Side-chain changes in a minibinder against a Hyphomicrobiales response regulator

Target, a response regulator or one domain of it: MSSTDQLDRSMRLCLIADRSDLSRRDLARLMAARGYTVVTVATGADLLHEAKLLQPALMLVGTHLTDESGICAISRVRQTRVVGHPAVLYVAQGLASDTAFDAVVAGADDYIAQPFDGDMLDFKLTQLAARGRLVGEPALQTDAATPNLRLVRRA

Starting binder, 66 residues: SVLAKLLSIYDDFMDDVVFEVLELRDEAERNGDWASYLSRAKRVYRRLKRKHIRRTTRYIREVRAA

Predicted structure:
């Protein structure tokens, strides 16, 4: 019961970057259902700008942005040393691609491959939190219908 | 069902990649030695990718034999 819990409750920001409007809307819906305040952008330039301004807890970065690849955008965010060191989940398209590895090398903390369901997303979010990668992450998602952490831990 | 299994095999592979590359990154951060980080990460990835290809090939052959 620390000040961190109060700060976490006041603002949980997820910044989503993807060139596809459908992808941004779908990802935003998924994250909002999990209690995040969501901001979406289509470009790497806007991703960096908003990351500096908002200091999000989590960024979801798609494979393609309007102005550059998601991997290049991740690298740029990490090289700029955005305050708060947000967790980065790379949203990979499909199988048989080296891009997930490249994203992790560029500074992503994990990846999630489309298509995925809510259970896979919850697993990845729990893994990020368990690794200490989520800045300001609440220990549990108690304000919404909370996923069963016992199922996640078994994985 | 075949697709679901292939996705699972791929997820196992990338989970291993993420785990090992993050361990290398943590090591480099602890000791300040970033000079070899990328080459070590690429070596890990190539090893795990070969293992993954073998596992996938074995599974596909099993499916076709059934």

The site comprised a helical stretch of the target bearing A100, F101 and V104, the following loop through D109, and a strand carrying Y111. The binder laid its first helix across this surface, while A41, K42 and Y45 of its second helix gathered around target F101. All structures here were computed, so every effect on binding is a prediction and not a measurement. Each mutant was made from, and compared with, the best design so far, called the baseline.

The first mutant combined L7W and V21A, both in the first helix, and was predicted to be damaging. Binder L7 had rested against target L95, and V21 against F101 and V104. The mutant could not be placed reliably on the target. Tryptophan may have crowded one hydrophobic contact, or alanine hollowed out the other; the two effects could not be separated.

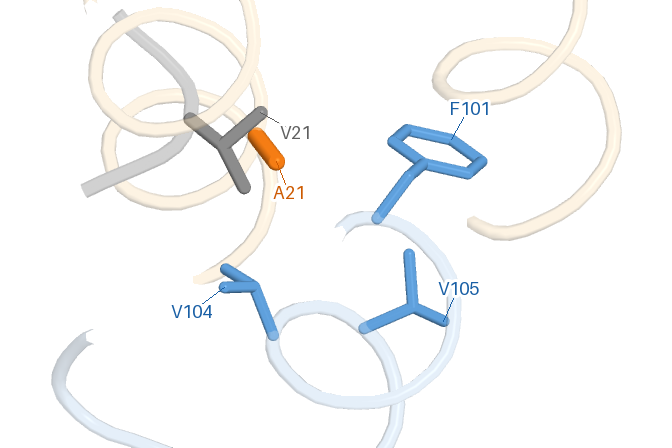
V21A beside target F101, V104 and V105, with the old side chain gray, the new one orange and target residues blue. Here and below, any dashes link polar atoms that lie close in one sampled model; only those that persist from model to model count as bonds in the text.

R25P, further along that helix, was expected to reduce affinity sharply. The arginine had hydrogen-bonded to the backbone of target V104 and A108 and formed a salt bridge with D109. Proline offers neither interaction and tends to disrupt helices, and no dependable binding mode emerged.

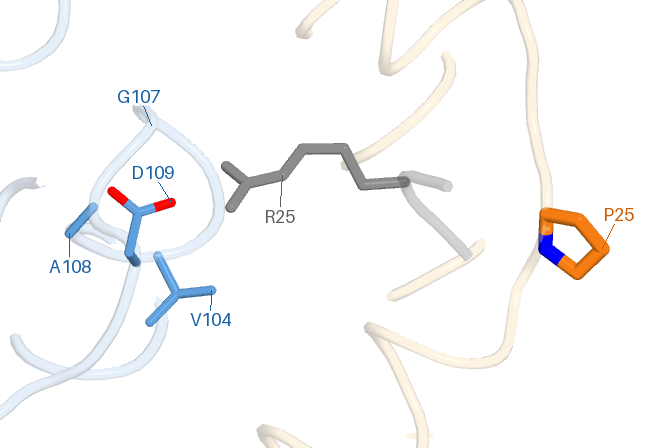
R25P laid onto the earlier design's pose, near target V104, A108 and D109.

Pairing R25Y with Y45M was predicted to destabilize the complex severely. The mutant, whose placement was uncertain, gave up both the arginine's polar contacts and the second-helix aromatic ring lying against target F101. Either loss could have been responsible.

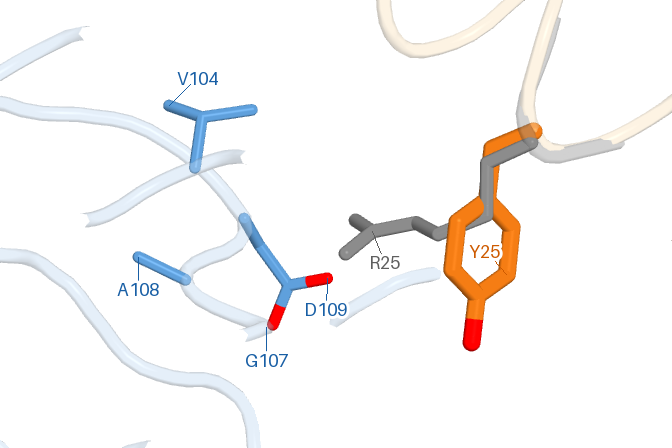
R25Y laid onto the earlier design's pose, near target V104, A108 and D109.

R25M alone was predicted to be highly damaging, again without a trustworthy pose. Methionine is long, flexible and comfortable in a helix, but it has no charge and cannot donate hydrogen bonds to the target backbone. This suggested that arginine's guanidinium group mattered beyond simply filling space.

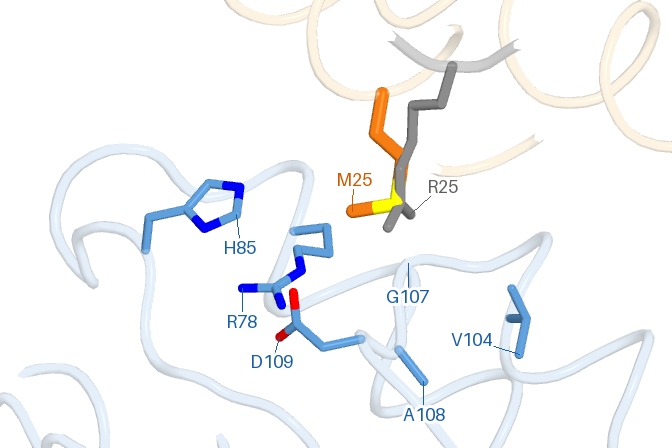
R25M with target R78, V104, G107, A108 and D109.

D11E together with I53R was expected to enhance affinity. In the first helix, D11 had hydrogen-bonded to target Y111, whereas the longer glutamate only grazed Y111 and M120. Position 53, in the second helix, made no lasting target contact as either residue. The contacts did not explain the gain, and neither change could be credited alone. Both were carried into the new baseline.

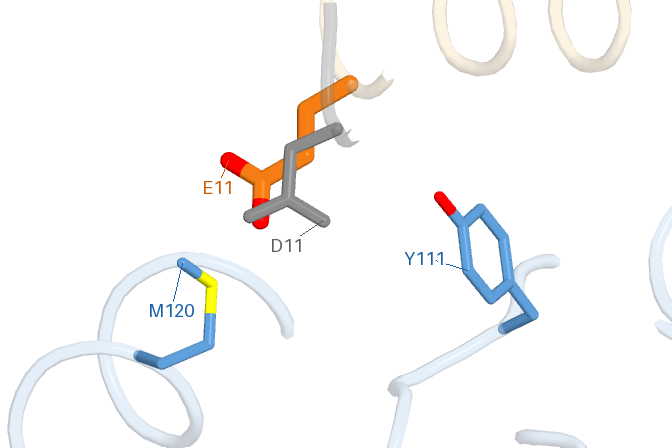
D11E beside target Y111 and M120.

For L22A with R25Q, a large drop in affinity was expected. Binder L22 had only brushed target A108, D109 and R131. R25, although near the like-charged R78, had lain against G107 and hydrogen-bonded to the backbone of G107 and A108. Glutamine can donate hydrogen bonds but is shorter and neutral, which may be why no clear pose was found, although L22A could have contributed.

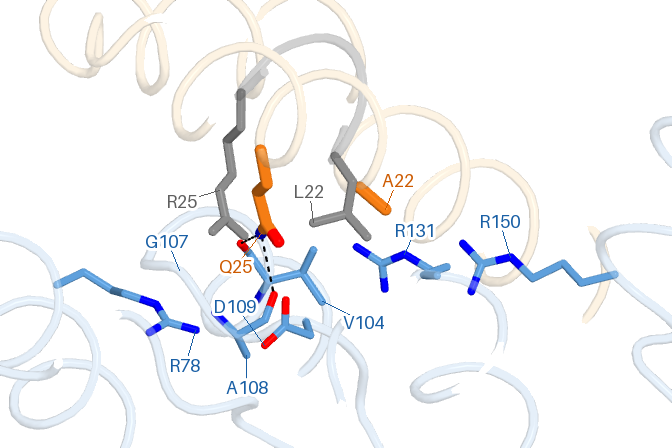
R25Q and L22A with target R78, G107, A108, D109 and R131.

Combining L22A with E29D, also in the first helix, was predicted to be damaging. Alanine lost the leucine's light contacts, while aspartate kept the salt bridge that E29 had made with target R81. Elsewhere, binder Y10 and R25 lost hydrogen bonds to the backbone of S97 and G107, respectively, and M14 left A100. The helix seemed to have shifted, though which change moved it was unclear.

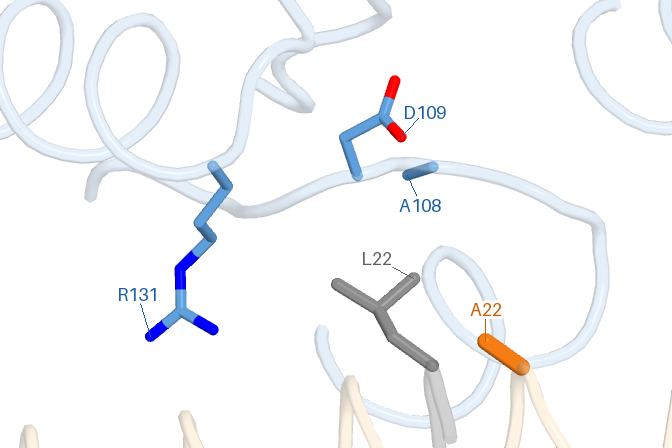
L22A beside target A108, D109 and R131.

V18R was predicted to destabilize the complex greatly. The valine, midway along the first helix, had sat against target D110. Arginine might seem a natural partner for that acid, yet the mutant found no convincing placement. There was probably too little room for a long, charged side chain.

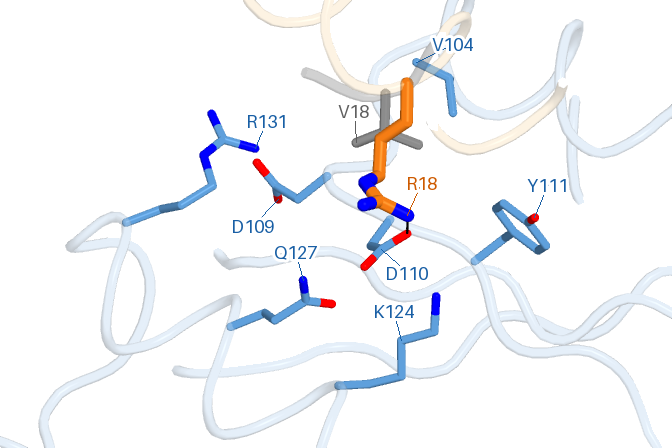
V18R among target V104, D109, D110, Y111, K124 and R131.

A steep loss of affinity was expected from A41E. The small second-helix alanine had fitted against target F101, and with glutamate the pose became unreliable. A bulkier, charged group would plausibly crowd the ring and be poorly solvated beside it.

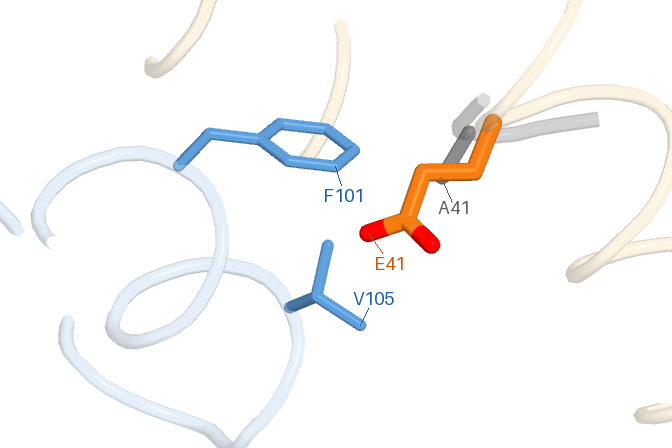
A41E laid onto the earlier design's pose, next to target F101 and V105.

The mutant carrying Y10F and Y37H was predicted to be very damaging. Binder Y10, in the first helix, had hydrogen-bonded to the backbone of target S97, and Y37, in the second, to that of V105. Phenylalanine lacks the hydroxyl and histidine has a shorter reach, so both bonds were at risk. The resulting pose was too uncertain to show which mattered.

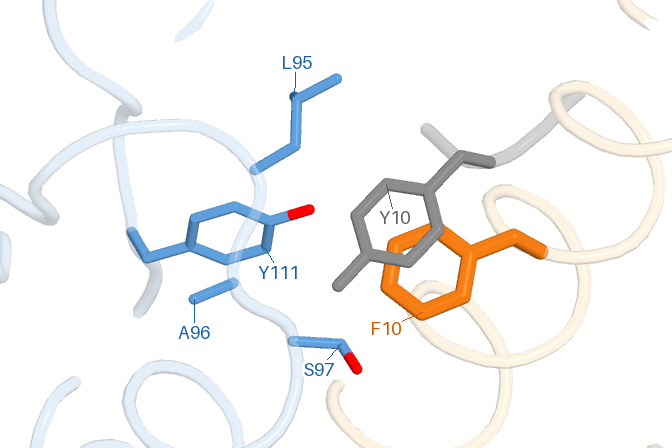
Y10F with target L95, A96, S97 and Y111.

Y10F by itself was predicted to be advantageous. The hydrogen bond to target S97 gave way to ring contacts with L95 and S97. Binder M14 exchanged target F101 for T99, V17 reached A100 and V18 reached V104, while V21 left V105 and D15 moved away from the like-charged D110. A nonpolar ring apparently let the helix settle better. By inference, the previous mutant's loss came from Y37H, alone or in combination. Y10F joined the baseline.

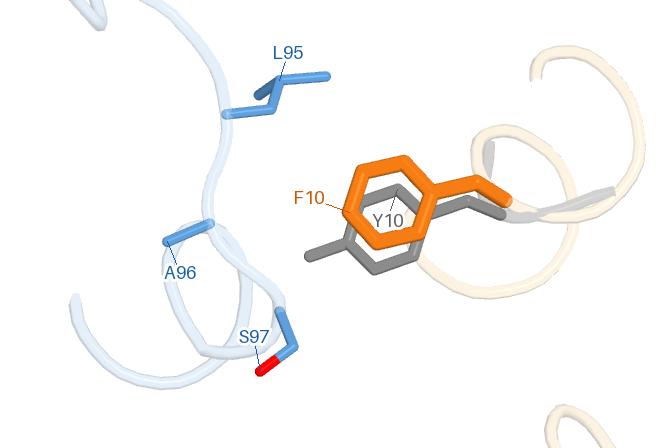
Y10F beside target L95, A96 and S97, with the old binder laid onto the new pose.

V21F was expected to reduce affinity drastically. The valine had nestled against target F101 and V104, and no credible complex was obtained with phenylalanine. Though hydrophobic, the ring was probably too large. Together with the earlier mutant containing V21A, this hinted at a space suited to valine's size.

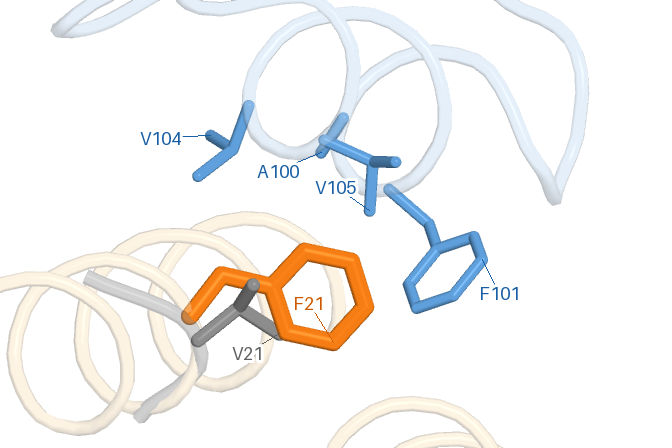
V21F laid onto the earlier design's pose, among target A100, F101, V104 and V105.

E29V was predicted to be tolerated, with essentially no change in affinity. In this baseline the glutamate had no persistent target partner, and the valine found none, consistent with a peripheral position. Binder F13 gained a contact with target S97, but the baseline was kept.

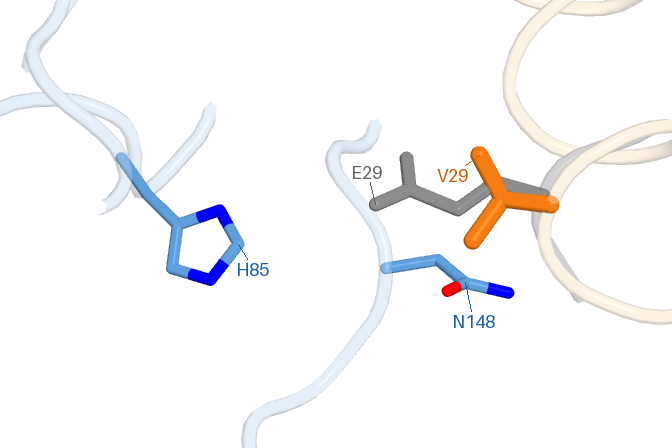
E29V with target H85 and N148.

F10V was likewise predicted to be tolerated, neither helping nor hurting appreciably. Valine kept the contact with target L95 but not S97. Binder D15 gained a hydrogen bond to Y111 and a salt bridge with K124, F19 left L149, and R25 drew away from R78. These shifts may have balanced out, and a ring seemed unnecessary at position 10. The baseline retained F10.

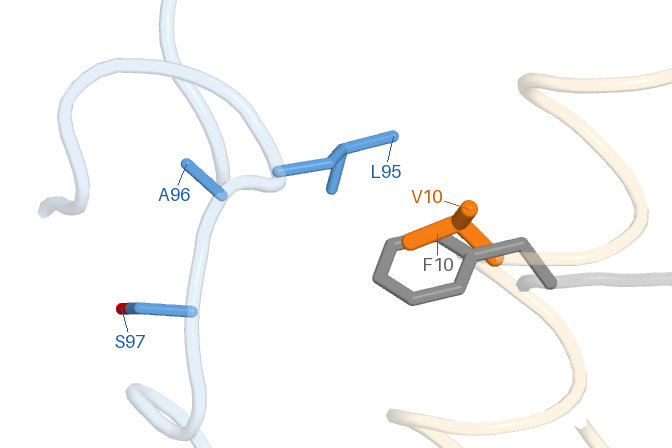
F10V beside target L95, A96 and S97.

With R25L, the complex was predicted to be strongly destabilized. Here the arginine had hydrogen-bonded to the backbone of target V104, G107 and A108, lain against G107 and paired with D109, despite the nearby R78. Leucine could offer only nonpolar contact, and its pose was unresolved. As with methionine, the missing polar tip was the likely cause.

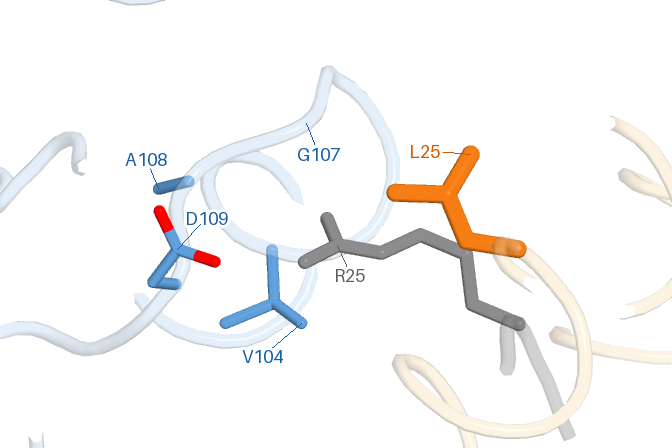
R25L with target V104, G107, A108 and D109.

L22N was expected to enhance affinity greatly. In this baseline the leucine had leaned against target V104, D109 and R131; asparagine instead hydrogen-bonded to the backbone of D109. Binder F13 and M14 gained contact with S97 and V21 regained V105, while M14 left T99 and A100, and V17 also left A100. A short amide seemed to suit this polar loop, making a bond that neither leucine nor alanine side chains could offer. L22N was carried forward.

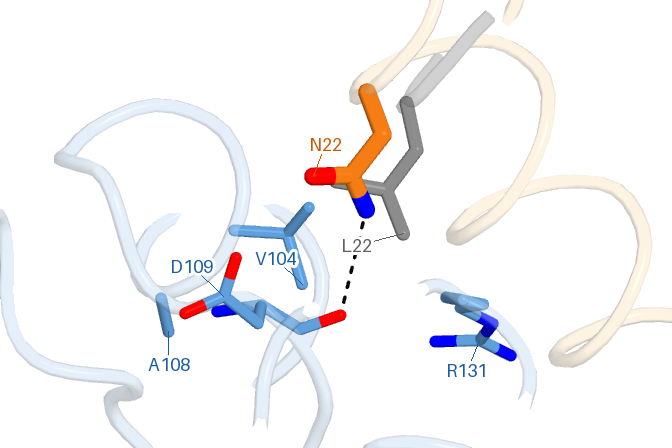
L22N beside target V104, A108, D109 and R131.

E29Q was predicted to be tolerated, leaving affinity about where it was. E29 had formed a salt bridge with target R81 in this baseline, and the neutral glutamine held no steady contact. That bridge apparently contributed little, as is common for ion pairs at an interface's edge. The baseline stayed unchanged.

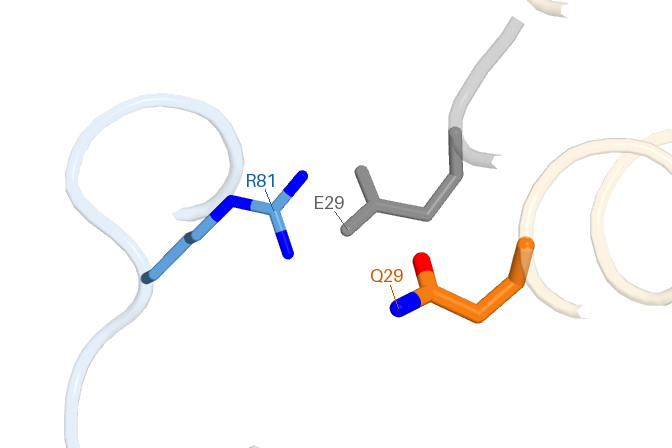
E29Q beside target R81.

The best design overall carried Y10F, D11E, L22N and I53R. It had a confidently modeled interface and was predicted to bind far better than the starting binder.

Final binder: SVLAKLLSIFEDFMDDVVFEVNELRDEAERNGDWASYLSRAKRVYRRLKRKHRRRTTRYIREVRAA

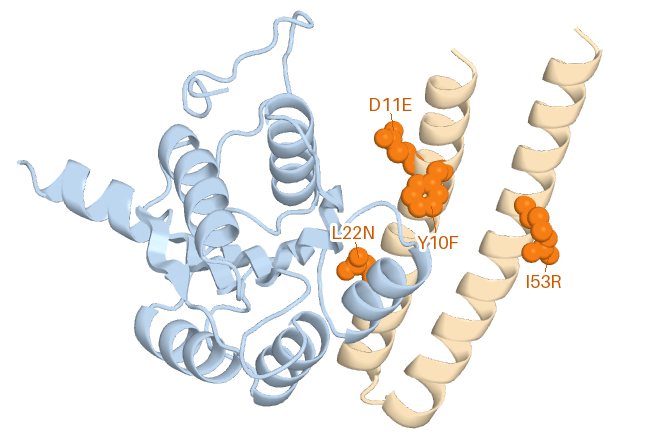
The whole final complex, with the target pale blue, the binder pale orange and side chains that differ from the start as orange spheres.

For this target, the predictions favored a close hydrophobic fit around F101 and V104, bordered by hydrogen bonds to the target backbone. Binder V17, V21, A41, K42 and Y45 surrounded F101, while M14 and V18 covered Y111. Compact nonpolar side chains were preferred at binder positions 18, 21 and 41, where added bulk or charge was predicted to be very damaging. Position 10, beside target L95, was well served by a nonpolar residue, either phenylalanine or valine.

Along the target's V104 to D109 stretch, the predictions favored arginine at binder position 25 and asparagine at 22, both bonding to backbone. Every mutant that replaced R25 was expected to lose much of its affinity. Y37, bonded to the backbone of V105, and Y45, bonded to S97 and D98, also looked worth keeping, although each was only altered alongside another change. Position 29 appeared permissive. The changes the predictions most discouraged were crowding the hydrophobic center and removing the arginine that reached the target's backbone.